Interviewer: The target is the phage head morphogenesis domain-containing protein from Parvibium lacunae: MINGISQSKAICQPKSMGIGLLDSQSKSIPTFNLFETEPWLLDVAKKAINNFHIPWHCDDALIAETKKEAIRCLAAGVRSKSFLNELVPKVFKTKRDATHGIAKITSCGHEAINLYRLAEIGEKRFVWRYCELLCDFPEHSKLDGKEFSLNKGHKGEFPSSRYGCRCRGSIRMPT

The starting nanobody, numbered sequentially along its chain, is: DVQLQASGGGSVQAGGSLRLSCVASQNLDDFAGVGWYRQVPGSQRERVALISDSSIAYAGSVEGRFTISRDNAKNSIYLQMNNLKPEDSAVYYCRAEFFGSYWGQGTQVTVSS

Designer: Every structure here, and every verdict on whether binding rises, falls or holds, is computed rather than measured.

Interviewer: Binder S101, in CDR3, makes a backbone-to-backbone hydrogen bond with target L150. Should I expect S101Y to leave binding intact, or change it?

Designer: Expect a large change for the worse. No reliable pose emerges. Tyrosine could make the same backbone bond, so perhaps serine's own side chain helps shape the loop.

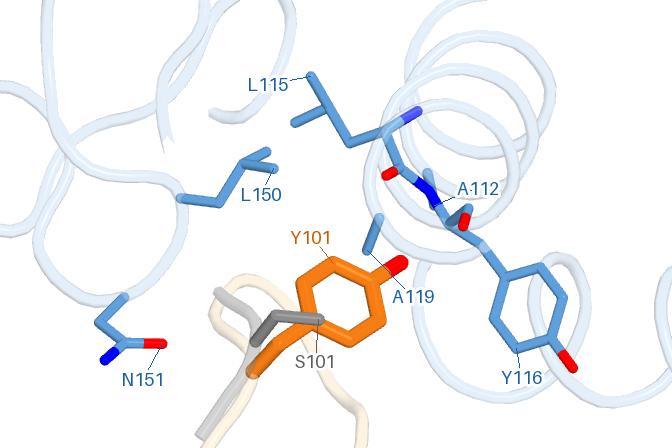
S101Y near target Y116, L150 and N151, with the old side chain gray, the new one orange and target residues blue. Only one of the repeated predictions is pictured each time, with dashes for its possible hydrogen bonds; the text follows the consensus of the predictions, so the two can differ.

Interviewer: In CDR2, S54 hydrogen-bonds to target D43 through both backbone and side chain. If we introduce S54D, should the binder improve?

Designer: No, expect a steep decline, with the binding mode left uncertain. Aspartate probably replaces a hydrogen-bond donor with a charge that repels D43.

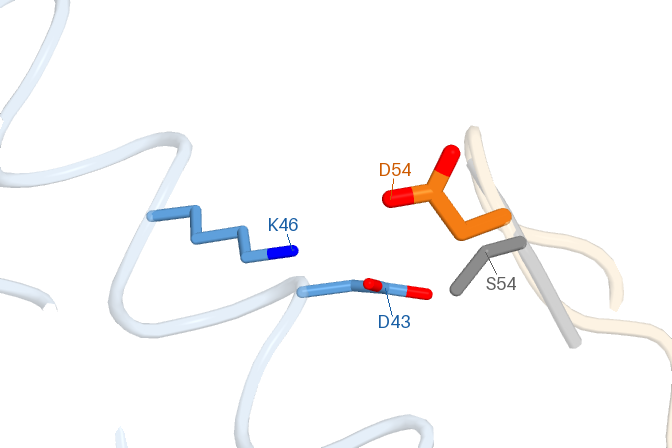
S54D beside target D43 and K46.

Interviewer: A32, in CDR1, rests against target V44 and K47. Does A32Y loosen the binder's hold?

Designer: Yes, the predicted hold is much reduced, and the binder has no convincing placement. Alanine likely fits against this helix where an aromatic ring cannot.

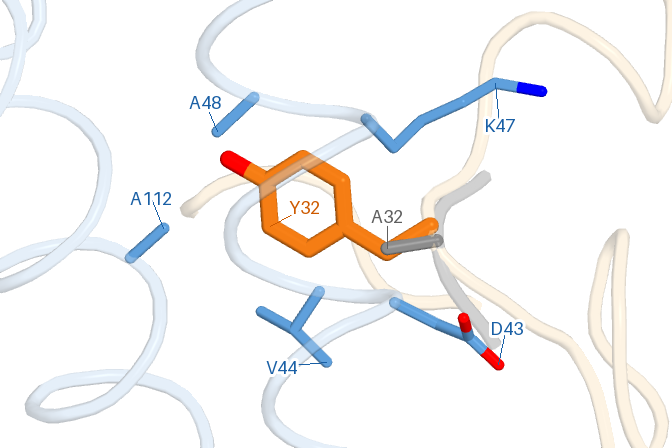
A32Y with target V44, K47 and A48.

Interviewer: The backbone of CDR1's D29 hydrogen-bonds to target K47. Suppose D29A is present. Is this a poorer binder?

Designer: No, it is predicted to be about as good, so the baseline stays. Alanine keeps the backbone bond, suggesting that the acidic side chain is dispensable.

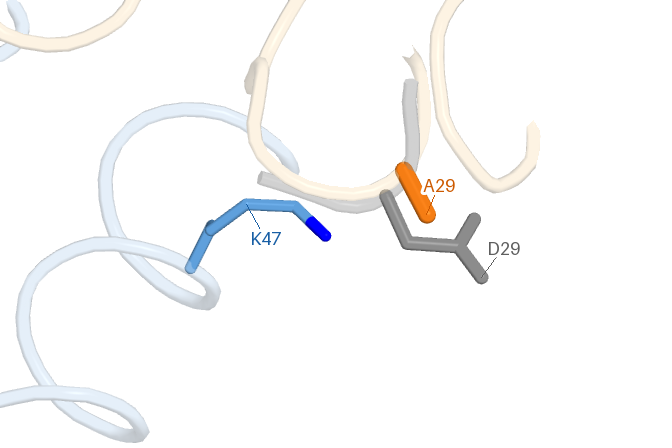
D29A next to target K47.

Interviewer: S55, in CDR2, lies against target W40. Should I expect S55K to change binding?

Designer: Yes, predicted binding is far worse, and no dependable pose is found. A long, charged side chain may be hard to accommodate beside that tryptophan.

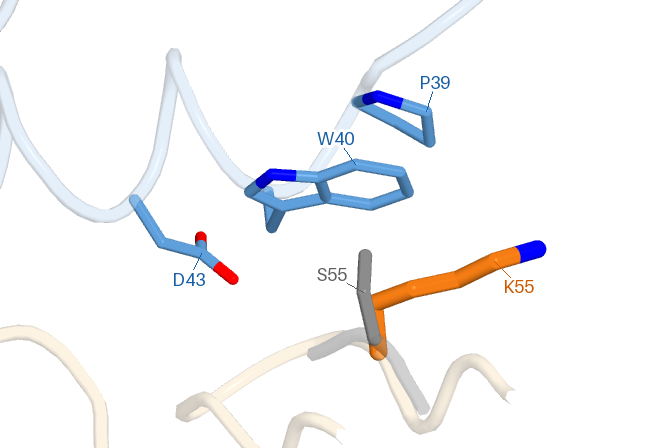
S55K with target P39, W40 and D43.

Interviewer: F31, in CDR1, only grazes target K47. Would F31N bring an improvement?

Designer: No, expect a sharp decline and an unresolved pose. So faint a contact doesn't explain that; the phenylalanine may support CDR1's shape.

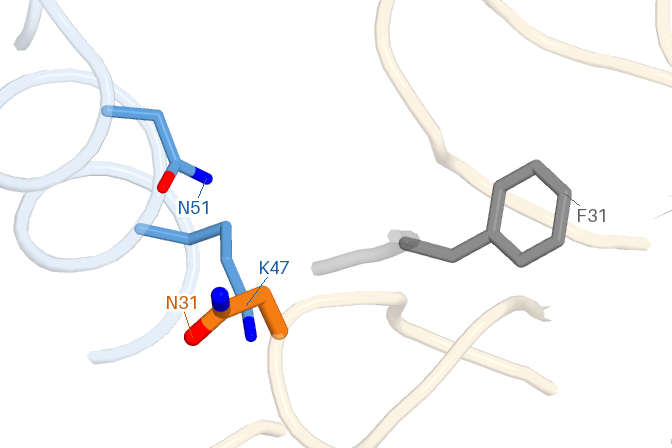
F31N, laid onto the earlier design's pose, near target K47 and N51.

Interviewer: CDR3's E97 leans on target Y116. Does E97L weaken the hold?

Designer: Yes, the predicted hold is reduced, and the placement becomes doubtful. Leucine can pack against tyrosine too, so glutamate's polar end may matter in a way the contacts don't show.

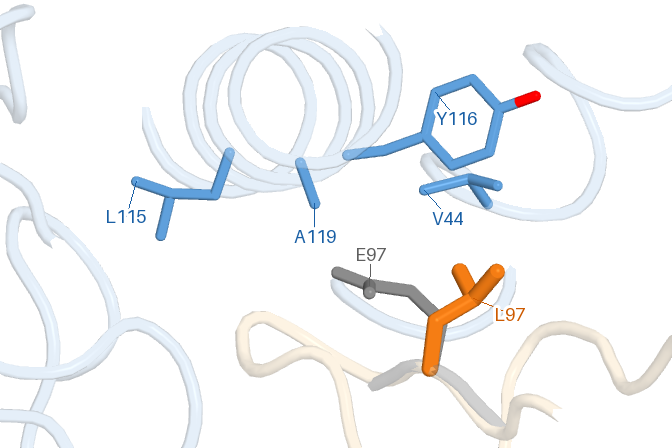
E97L with target L115, Y116 and A119.

Interviewer: Back to S101 and its backbone bond to target L150. Does S101A make a poorer binder?

Designer: Yes, a much poorer one in the prediction, with no trustworthy pose. Small and large replacements both lose, which points to serine's hydroxyl, possibly as a brace for CDR3.

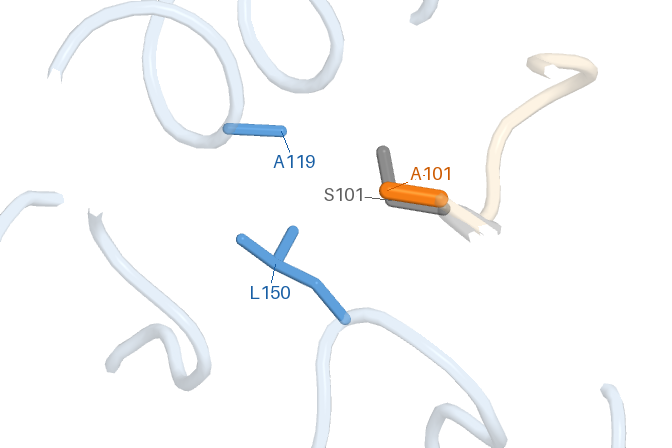
S101A near target A119 and L150.

Interviewer: Take S55 again, lying against target W40. Should I expect S55V to leave binding intact, or change it?

Designer: Expect a change for the better, and this candidate becomes the baseline. Valine touches target P39 as well as W40. A compact, nonpolar side chain probably suits those two rings better than serine or lysine does.

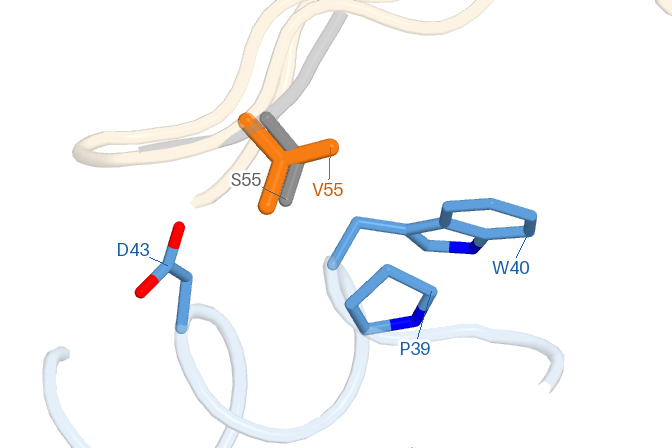
S55V with target P39, W40 and D43.

Interviewer: That baseline still has D29, its backbone bonded to target K47. If we add D29N, should it improve?

Designer: Yes, improvement is expected, and the baseline becomes D29N/S55V. The backbone bond is unchanged, so the contacts don't explain the gain. Nor is losing the charge likely to be enough, since alanine made no difference earlier.

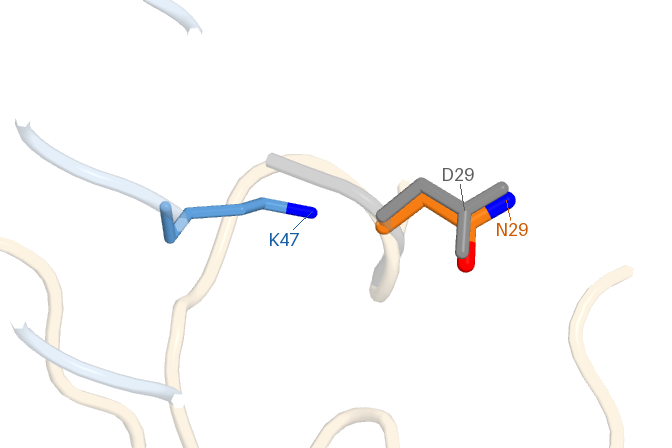
D29N next to target K47.

Interviewer: G100, in CDR3, just brushes target L150 and F158. Does G100D reduce the hold?

Designer: Yes, the predicted hold drops sharply, leaving no credible docked arrangement. The loop may need glycine's flexibility, and a carboxylate is a poor neighbor for those hydrophobic residues.

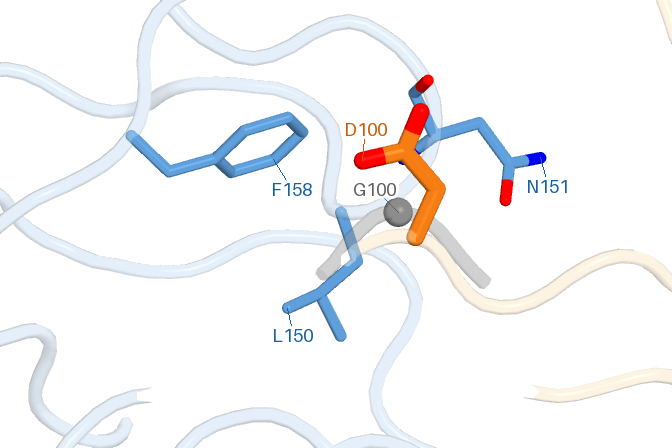
G100D with target L150, N151 and F158.

Interviewer: G33, in CDR1, has no consistent contact with the target. Suppose G33V is present. Does the binder get poorer?

Designer: No, it is predicted to get better, making D29N/G33V/S55V the baseline. Valine reaches target Y116. Binder Y37 also gains a hydrogen bond to Y116, and binder Y102 gains one to the backbone of target N151. Filling a gap probably helps the surrounding interface settle.

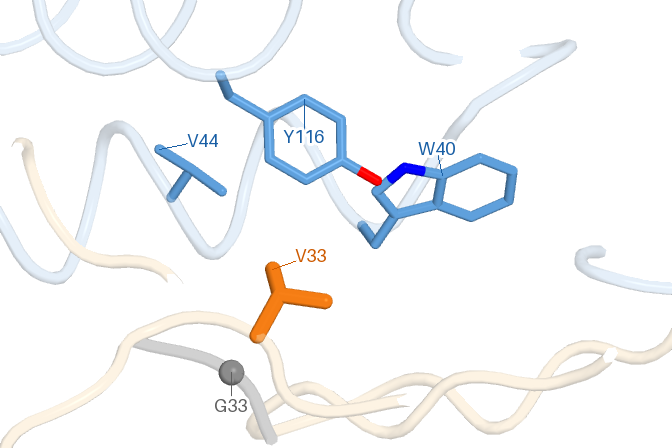
G33V with target W40, V44 and Y116.

Interviewer: CDR3's F98 sits against target K47 and A48. Should I expect F98E to preserve binding?

Designer: No, expect it to become far worse. Glutamate only skims target K47, A48 and N51. Binder D53 gains a salt bridge to K47 and binder F99 meets target E111, but these apparently cannot replace the ring's packing. A nearby lysine does not guarantee that an acid will help.

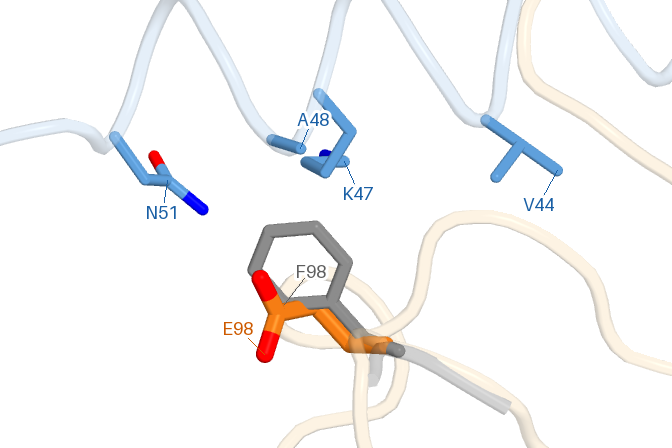
F98E with target K47, A48 and N51.

Interviewer: L50, in CDR2, contacts target W40. If we introduce L50I, should we expect improvement?

Designer: No, expect no meaningful change, and the baseline keeps leucine. Isoleucine also contacts W40, so either hydrophobic shape seems to serve.

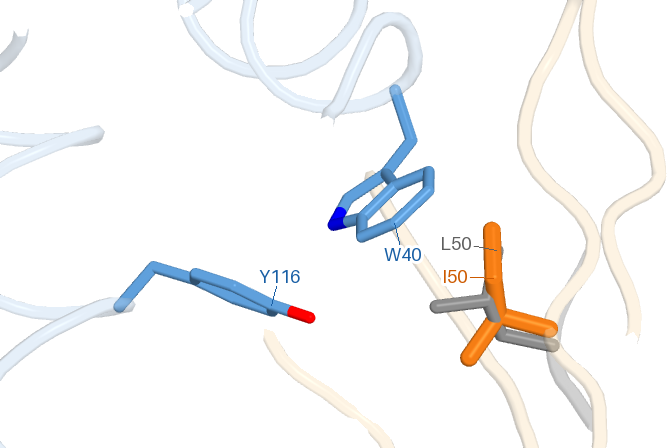
L50I with target W40 and Y116.

Interviewer: R95, in CDR3, lies against target Y116, hydrogen-bonds to its backbone and forms a salt bridge with target E120. Does R95H loosen the hold?

Designer: No, the predicted hold is essentially unaffected, and the baseline keeps arginine. Histidine retains only the Y116 packing. Meanwhile, binder R47 gains a salt bridge to target E38, and binder S101 settles against target L150. Those may compensate, or arginine's polar bonds may contribute little.

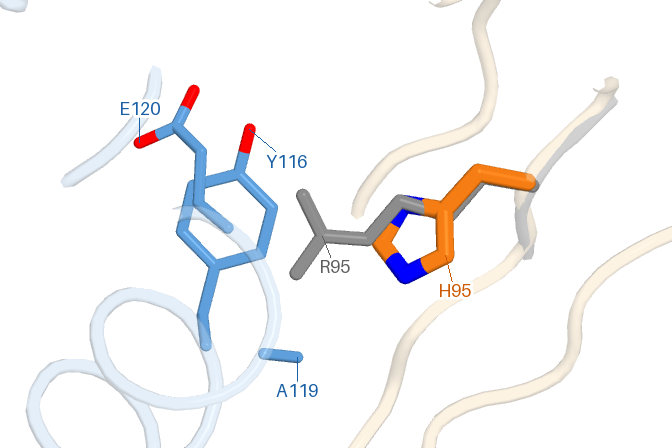
R95H with target Y116, A119 and E120.

Interviewer: The baseline's V55 covers target P39 and W40. Suppose we revert it with V55S. Is this a poorer binder?

Designer: Yes, a far poorer one by prediction, so valine stays. Serine makes only glancing contact with target P39, W40 and D43. Binder V33 now reaches W40, but that seems insufficient, reinforcing the case for nonpolar packing at position 55.

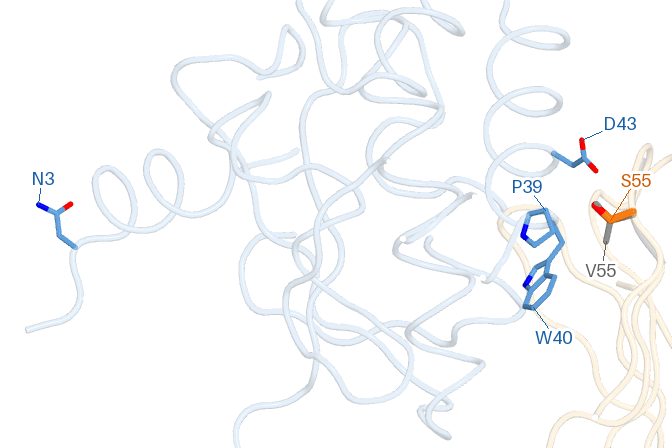
V55S with target P39, W40 and D43.

Interviewer: Which design comes out best overall?

Designer: D29N/G33V/S55V, which is predicted to bind far better than the start and has a confidently modelled interface: DVQLQASGGGSVQAGGSLRLSCVASQNLNDFAVVGWYRQVPGSQRERVALISDSVIAYAGSVEGRFTISRDNAKNSIYLQMNNLKPEDSAVYYCRAEFFGSYWGQGTQVTVSS

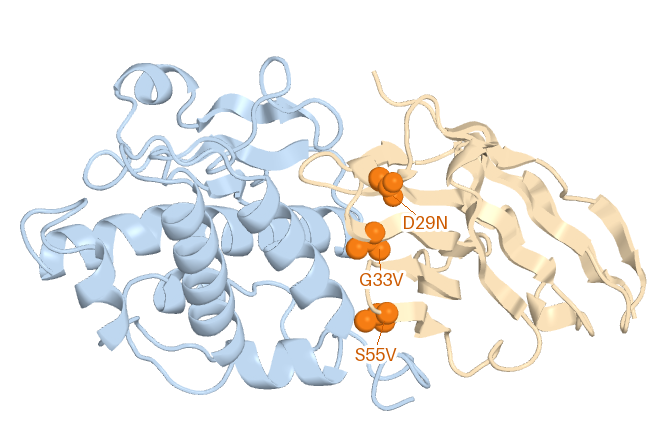
The final complex, with the target pale blue, the binder pale orange and the side chains that differ from the start as orange spheres.

Interviewer: What does this target want from a binder?

Designer: The predictions favor close nonpolar packing on its helices. That means compact valines at binder positions 55, against target P39 and W40, and 33, against target Y116. Leucine or isoleucine serves at 50, a small alanine at 32, and phenylalanine at 98 over target K47 and A48. Binder F99 spans a largely hydrophobic patch including target A112, L115 and F158, though no candidate tests it.

Among polar positions, they favor serine at 54 facing target D43, serine at 101 beside target L150, glutamate at 97 and asparagine at 29, while 95 accepts arginine or histidine. Binder F31 and G100 are worth keeping despite their slight contacts. The predictions argue against acids at 54, 98 and 100, lysine or serine at 55, and a bulky ring at 32.